# Mutations in a minibinder against an HPt domain-containing protein

The target is an HPt domain-containing protein from Cyclobacteriaceae.

Target sequence: MSKQFKNIDFNKIEEMVEDDVDFRNQLLDAITVAVEELRNTYVRGIEEKSLPTIKQARHKIKPTLGLFDLEKLAVIIGNGKRLLLENGFGDGIDRHKEEFLDAANEVLEEVKQYR

Starting binder sequence: SPKEEVDMRKEDIDDVLENAKEALVSPEAHKVFVKDVLAIVKKLDEENVSRKELNKLLAKIKKKHEKDLPSPYLALHMGFLRKYRDAVAAYKAS

Predicted structure:
């Protein structure tokens, strides 16, 4: 039985890259790089209470979320946008930061496990 | 719908090209990269480009730009162009 993956549909990735091993490895690296950059920038934005920094992180990851169908992470980022509009950096932001970190790290772990 | 998928994939390409500014070695390199990617998009729009034909075009872009853009970022653009090609092909068949 193959391992279950909650975030990444690796069958779609394999179809995209076909038998090109270098492309496959580079595309898996692209997910890792993009999500690591998101994680760092998004958390820094929360810690610094900087809406521009968080907005930059959301804009930058948007294509990657769509290309790899990272639905769980996309929902959590969307929830964060609503939370920031309603409450600013008040109640709920620390819980959101934890949920975001858990989701981002889960994506990174799935790529590591799939390799 | 197939048309909405094409439109969405084209917007994604535009977004990821804009994001590439920070990863390219220079603004001049970015302009050349954008021109090359959009030329492929234009060809995908106007012709019936097979996956094999696209792979040849992608190999040329990879070789030309690999010194100017880190390989994970190149791979990302290649993935979007393949997904765009497939969306256009599905739309034309609908």
């Amino acid at each position: 039985m193959s391992k279950q993956f909650k975030n990444i549909d690796f069958n779609k990735i394999e179809e995209m890259v076909e038998d090109d091993v270098d492309f496959r490895n580079q595309l898996l690296d692209a997910i890792t790089v993009a999500v690591e950059e998101l994680r760092n920038t998004y958390v820094r934005g929360i810690e610094e209470k900087s809406l521009p920094t968080i907005k930059q992180a959301r804009h930058k990851i948007k294509p990657t979320l769509g290309l790899f169908d990272l639905e769980k992470l996309a929902v959590i980022i969307g929830n964060g946008k609503r939370l920031l509009l309603e409450n600013g950096f008040g109640d709920g932001i620390d819980r959101h930061k934890e949920e975001f970190l858990d989701a981002a790290n889960e994506v990174l772990e799935e790529v590591k496990q799939y390799r | 719908s197939p048309k909405e998928e094409v439109d969405m994939r084209k917007e994604d390409i535009d977004d990821v090209l804009e994001n590439a500014k920070e990863a390219l070695v220079s603004p001049e390199a970015h302009k050349v990269f954008v021109k090359d990617v959009l030329a492929i998009v234009k060809k995908l729009d106007e012709e019936n480009v097979s996956r094999k034909e696209l792979n040849k075009l992608l190999a040329k872009i990879k070789k030309k730009h690999e010194k100017d853009l880190p390989s994970p970022y190149l791979a990302l653009h290649m993935g979007f162009l393949r997904k765009y090609r497939d969306a256009v092909a599905a739309y034309k068949a609908s």

All structures and binding effects described here are computed, not measured.

## Leu76Trp

Does Leu76Trp improve recognition of the target?

Prediction: No, recognition worsens greatly. Leu76, in binder helix 4, rests against target Ala30 and Phe68, whereas the tryptophan candidate yields no reliable binding arrangement. The indole is probably too bulky for this hydrophobic site. The starting design remains the incumbent.

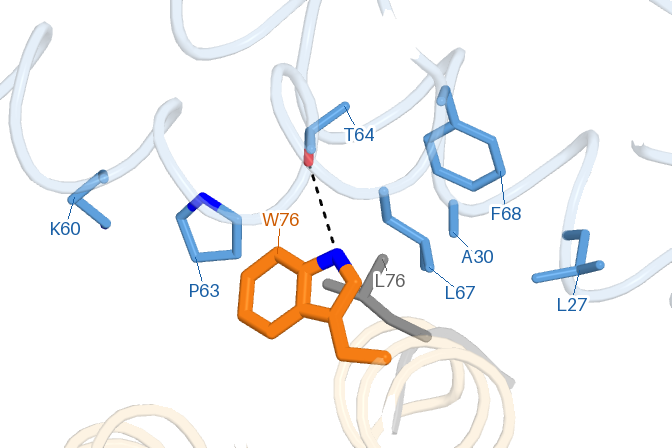
Leu76Trp, with the old side chain gray, the new one orange, and target residues including Ala30 and Phe68 blue. Dashes in these pictures mark polar contacts in a single prediction; the text goes by what most predictions agree on, which may be fewer bonds.

## Ala23Lys

Is the effect of Ala23Lys on affinity positive, negative, or null?

Prediction: Strongly positive. Ala23, in binder helix 1, has no stable partner, but lysine reaches target Glu37 and forms a salt bridge, a plausible source of the gain. Binder Asp12 also pairs with target Lys62, while binder Val16 loses its packing against target Pro63. This candidate becomes the incumbent.

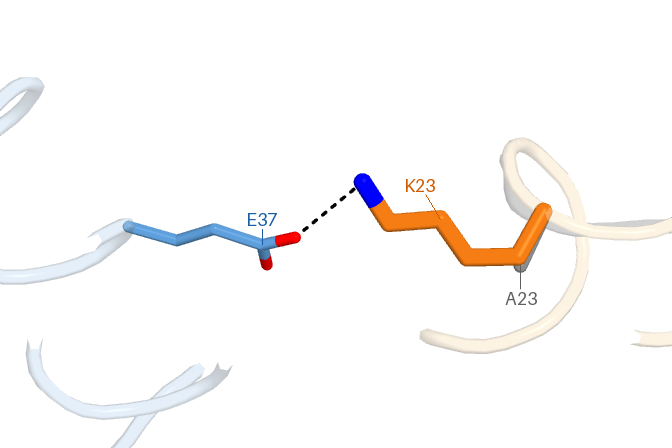
Ala23Lys with target Glu37.

## Met78Lys

Could Met78Lys weaken the interaction with the target?

Prediction: Yes, it likely weakens it. Both side chains lie against target Phe23 from helix 4, but lysine presumably pays for bringing a charge to a hydrophobic contact. An added hydrogen bond from binder Lys83 to the target Leu67 backbone does not compensate, and Met78 stays.

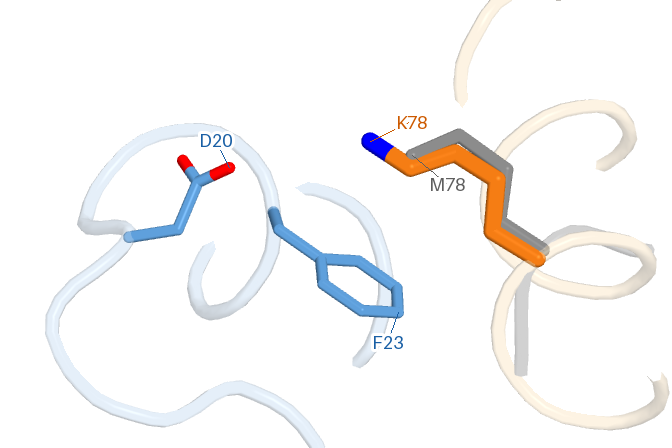
Met78Lys with target Asp20 and Phe23.

## Arg82Lys

Does Arg82Lys confer better recognition of the target?

Prediction: Yes, recognition improves. In helix 4, lysine preserves arginine's hydrogen bond to the target Met16 backbone and its salt bridge with target Glu18. It also settles against target Met16 and Phe23, suggesting that the slimmer tip fits better. Although binder Arg51 loses its links to target Glu15 and Glu18, Lys82 joins Lys23 in the incumbent.

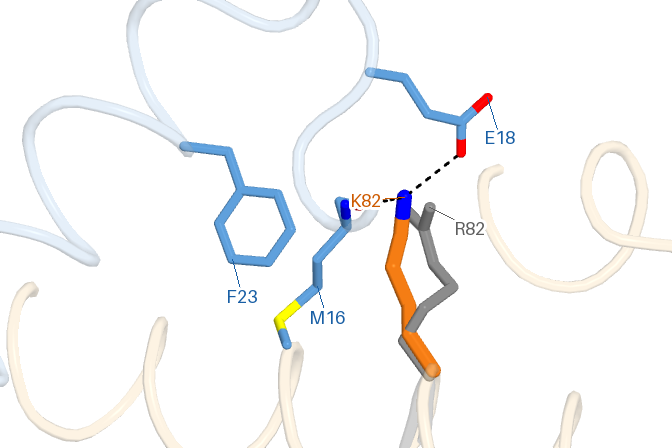
Arg82Lys with target Met16, Glu18 and Phe23.

## Val16Ala

Is Val16Ala positive, negative, or null for affinity?

Prediction: Essentially null. Valine in helix 1 only grazes target Pro63, while alanine sits against it, perhaps because the helix can approach more closely. New contacts elsewhere, including a salt bridge from binder Glu11 to target Lys62, bring no clear benefit. The incumbent is unchanged.

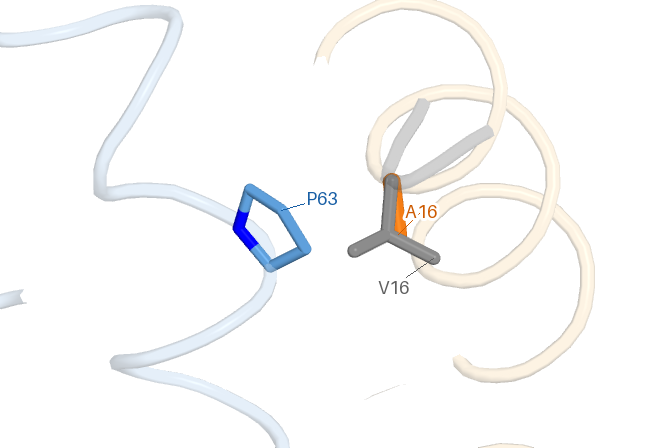
Val16Ala with target Pro63.

## Asp15Met/Ser71Tyr/Phe80Trp

Could Asp15Met/Ser71Tyr/Phe80Trp weaken the interaction?

Prediction: Yes, it likely weakens it greatly. In binder helix 1, Met15 trades a salt bridge with target Lys62 for packing against that residue and Pro63. In helix 4, Tyr71 still meets target Gln26, and Trp80 keeps contact with target Pro63 and Leu67 while adding Gly66 and a hydrogen bond to the Pro63 backbone. Binder Asn19 shifts from target Lys60 to His59. Lost charge pairing or added bulk may be responsible, but no single mutation can be blamed. None is kept.

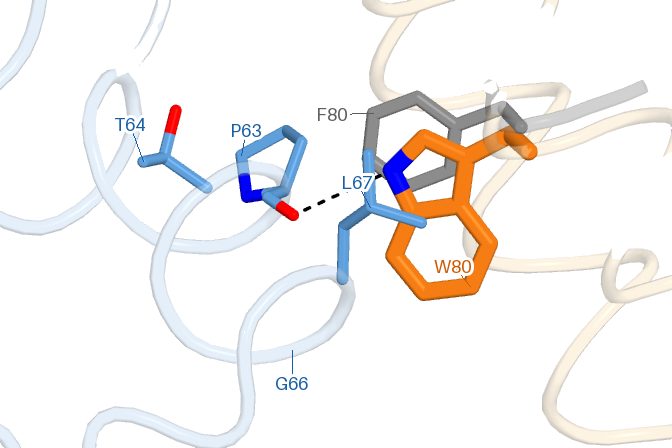
Phe80Trp with target Pro63, Thr64, Gly66 and Leu67.

## Lys23Asn

Does Lys23Asn improve recognition of the target?

Prediction: No, recognition worsens. The short, neutral asparagine gives up the salt bridge with target Glu37 and merely brushes target Lys60. Binder Tyr73 also loses target Val33 and Glu37, and binder Asp15 loses its pairing with target Lys62. Lysine's reach and charge appear to matter, and it stays.

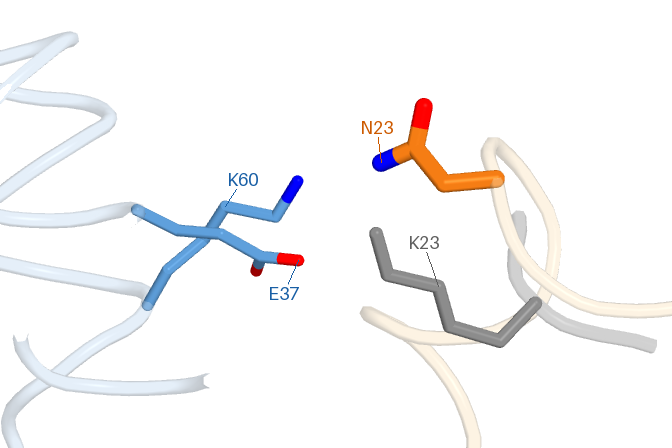
Lys23Asn with target Glu37 and Lys60.

## Phe80Leu

Is the effect of Phe80Leu on affinity positive, negative, or null?

Prediction: About null. Phenylalanine in helix 4 spans target Pro63 and Leu67, while leucine retains only Leu67. Other contacts shift both ways: binder Val16 gains target Pro63, for example, while binder Leu76 loses target Ala30 and Phe68. The ring seems dispensable, but the incumbent stands.

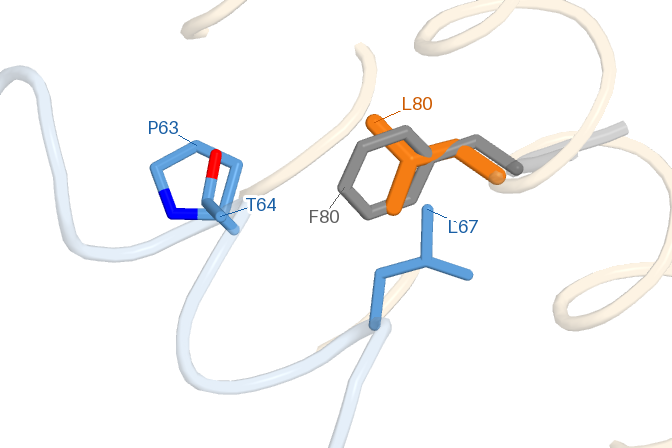
Phe80Leu with target Pro63, Thr64 and Leu67.

## Pro72Phe/Ala75Val/Lys83Phe

Could Pro72Phe/Ala75Val/Lys83Phe weaken binding?

Prediction: Yes, probably severely. In the incumbent's helix 4, Pro72 covers target Asp29, Ala30 and Val33; Ala75 meets target Phe23 and Gln26; and Lys83 lies along target Met16 and Leu67. With all three replaced, no credible complex emerges. Crowding is a reasonable inference, though the individual effects are unresolved. The candidate is dropped.

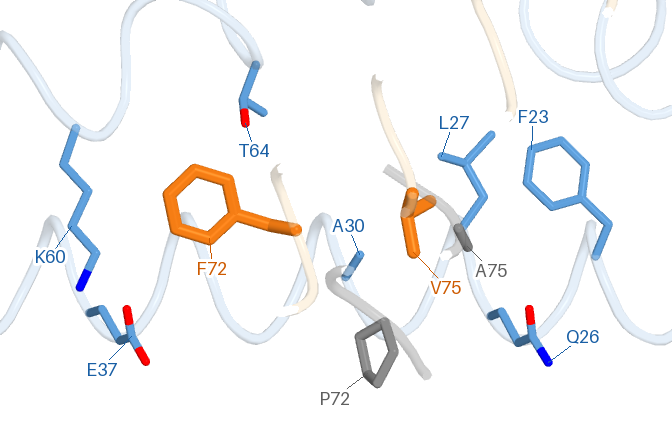
Ala75Val and Pro72Phe with target residues including Phe23, Gln26 and Ala30.

## Lys23Phe

Does Lys23Phe confer improved recognition?

Prediction: No, recognition worsens sharply. Phenylalanine leans on target Lys60 and cannot replace the salt bridge with target Glu37. Binder Asn19 also leaves target Lys60 for His59, so the ring may disturb a neighboring contact as well as removing a charge. The incumbent keeps Lys23.

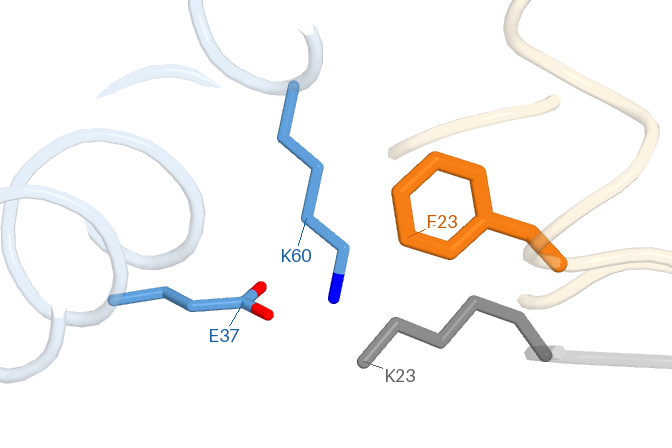
Lys23Phe with target Glu37 and Lys60.

## Lys62Thr/Ser71Asp/Ala75Ile

Is Lys62Thr/Ser71Asp/Ala75Ile positive, negative, or null for affinity?

Prediction: Strongly negative. Binder Lys62, in helix 3, only skims target Asp22 and Gln26. Binder Ser71 and Ala75 both contact target Gln26, and Ala75 also meets target Phe23. The mutated binder cannot be placed with confidence. Isoleucine may crowd this surface, or aspartate may repel nearby acidic target residues, but the causes cannot be separated. The incumbent holds.

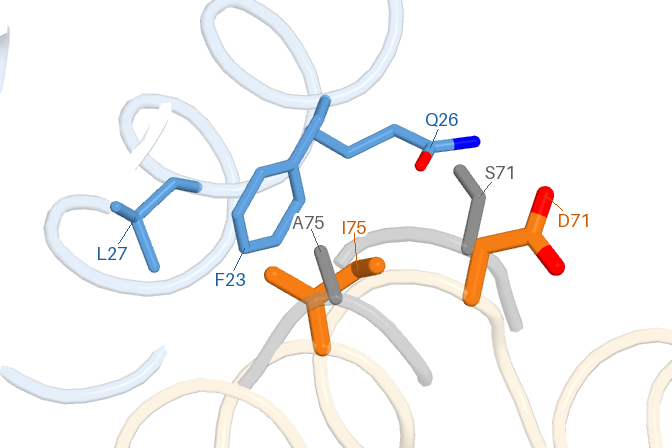
Ala75Ile and Ser71Asp with target Phe23, Gln26 and Leu27.

## Asp15Thr/Tyr73Phe/Ala75Glu

Could Asp15Thr/Tyr73Phe/Ala75Glu weaken the interaction?

Prediction: Yes, likely by a large margin. The binder docks differently, and its Thr15 has no lasting contact in place of the salt bridge with target Lys62. In helix 4, Phe73 loses tyrosine's packing with target Val33 and hydrogen bond to Glu37, and scarcely reaches target Leu67. Binder Glu75 meets target Ala30 instead of Phe23 and Gln26. Lost polar contacts and a charge at a snug site could both contribute. None of these mutations is retained.

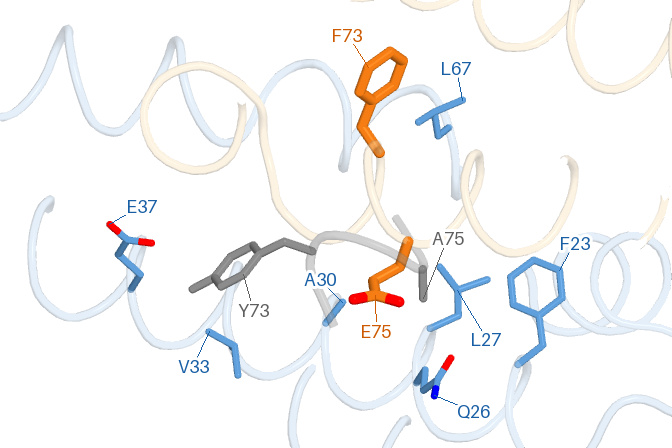
Ala75Glu and Tyr73Phe with target residues including Phe23, Ala30, Val33 and Glu37.

## Arg9Trp

Does Arg9Trp improve recognition of the target?

Prediction: No; recognition is essentially unaffected. Arginine in helix 1 makes only glancing contact with target Gly66 and Leu67, while tryptophan lies against both. Binder Asp15 loses its salt bridge with target Lys62, possibly offsetting that packing. Arg9 stays.

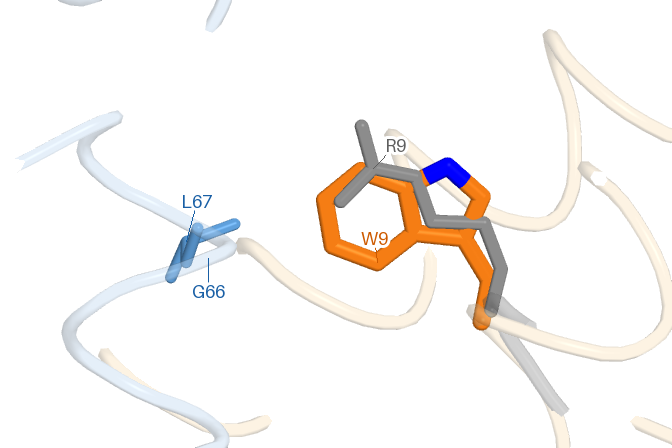
Arg9Trp with target Gly66 and Leu67.

## Val16Ala/Glu22Asp/Phe80Leu

Is the effect of Val16Ala/Glu22Asp/Phe80Leu on affinity positive, negative, or null?

Prediction: Positive. Binder Ala16 closes in on target Pro63, the shorter Asp22 in helix 1 preserves the salt bridge with target Lys60, and binder Leu80 keeps target Leu67 while releasing Pro63. Binder Asp15 gains target Pro63, and binder Lys83 hydrogen-bonds to the target backbone at Gly66 and Leu67, although binder Leu76 loses target Ala30 and Phe68.

Val16Ala and Phe80Leu are each neutral alone, so the gain may come from Glu22Asp or from the smaller side chains acting together. All three enter the incumbent.

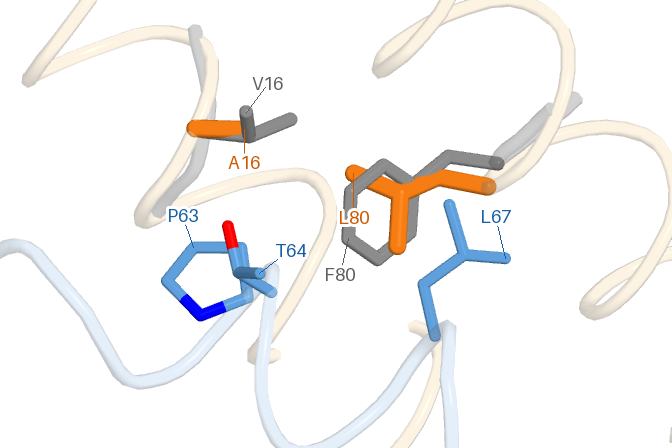
Phe80Leu and Val16Ala with target Pro63, Thr64 and Leu67.

## Asp12Leu

Could Asp12Leu weaken the interaction with the target?

Prediction: Unlikely; it should stay similar. Leucine in helix 1 keeps aspartate's contact with target Pro63 and adds Gly66. However, binder Lys83 loses its hydrogen bonds to the target backbone and its salt bridge with target Asp69, so gains and losses may cancel. Asp12 remains.

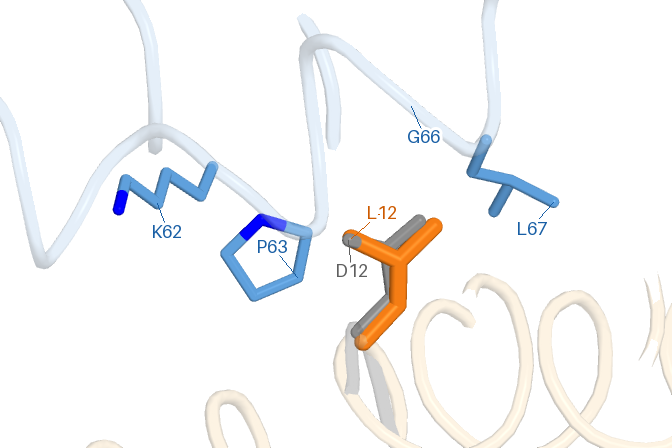
Asp12Leu with target Lys62, Pro63, Gly66 and Leu67.

## Arg51Lys

Does Arg51Lys confer better recognition?

Prediction: No; recognition hardly changes. Arginine in helix 3 forms a salt bridge with target Glu15, whereas lysine finds no regular partner. That bridge apparently contributes little, as is common for solvent-exposed charge pairs. The incumbent is unchanged.

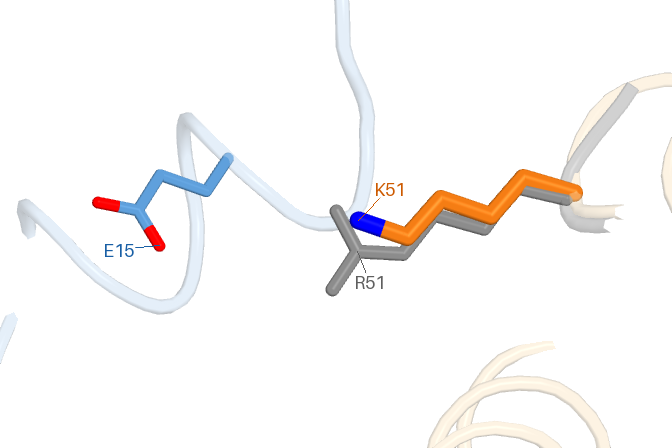
Arg51Lys with target Glu15.

## Pro72Leu

Is Pro72Leu positive, negative, or null for affinity?

Prediction: Roughly null. Of proline's contacts with target Asp29, Ala30 and Val33, leucine keeps only Ala30. Binder Lys23 and Tyr73 both lose target Glu37, and Tyr73 also leaves target Val33. The contacts do not explain why these losses are tolerated. Pro72 stays.

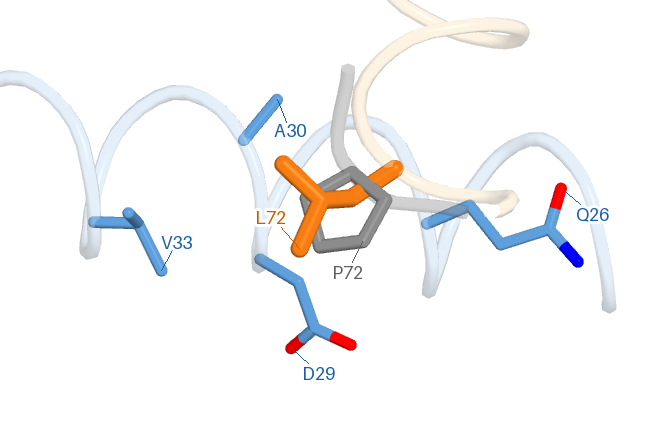
Pro72Leu with target Gln26, Asp29, Ala30 and Val33.

## Val16Ala/Glu22Asp/Ala23Lys/Phe80Leu/Arg82Lys

The best design overall carries these five mutations. It is predicted to bind far better than the start, with a confidently modelled interface.

Final binder sequence: SPKEEVDMRKEDIDDALENAKDKLVSPEAHKVFVKDVLAIVKKLDEENVSRKELNKLLAKIKKKHEKDLPSPYLALHMGLLKKYRDAVAAYKAS

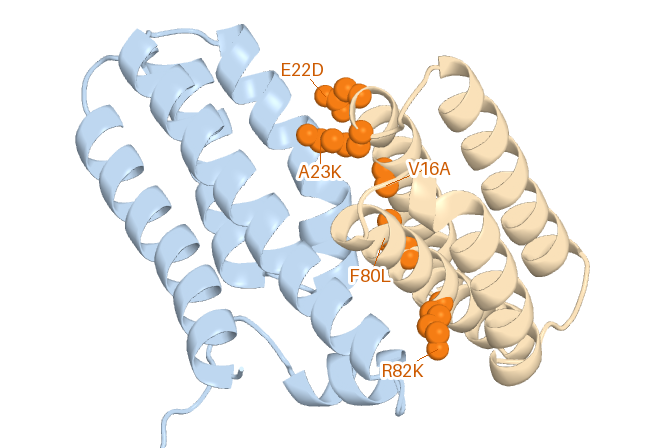
The final complex, with the target pale blue, the binder pale orange, and side chains that differ from the start as orange spheres.

## What this target wants from a binder

In binder helix 1, the predictions favor a long, positive side chain at position 23 facing target Glu37: lysine outperforms alanine, asparagine and phenylalanine, although one candidate loses the bridge without clear cost. The favored design also presents Asn19 and an acidic residue 22 to target Lys60, and a small residue 16 to target Pro63.

In binder helix 4, the predictions favor moderately sized hydrophobic residues, with Leu76 and Leu80 against target Leu67 and Met78 against target Phe23. Leu80 shows a benefit only in combination with binder Ala16 and Asp22. Polar contacts flank this patch, from binder Tyr73 to target Glu37, binder Lys82 to target Met16 and Glu18, and binder Lys83 to target Gly66, Leu67 and Asp69.

The predictions argue against tryptophan at binder position 76 and lysine at 78. Keeping binder Ala75 small also looks prudent, since every candidate that enlarges it fares far worse, though each carries other mutations too.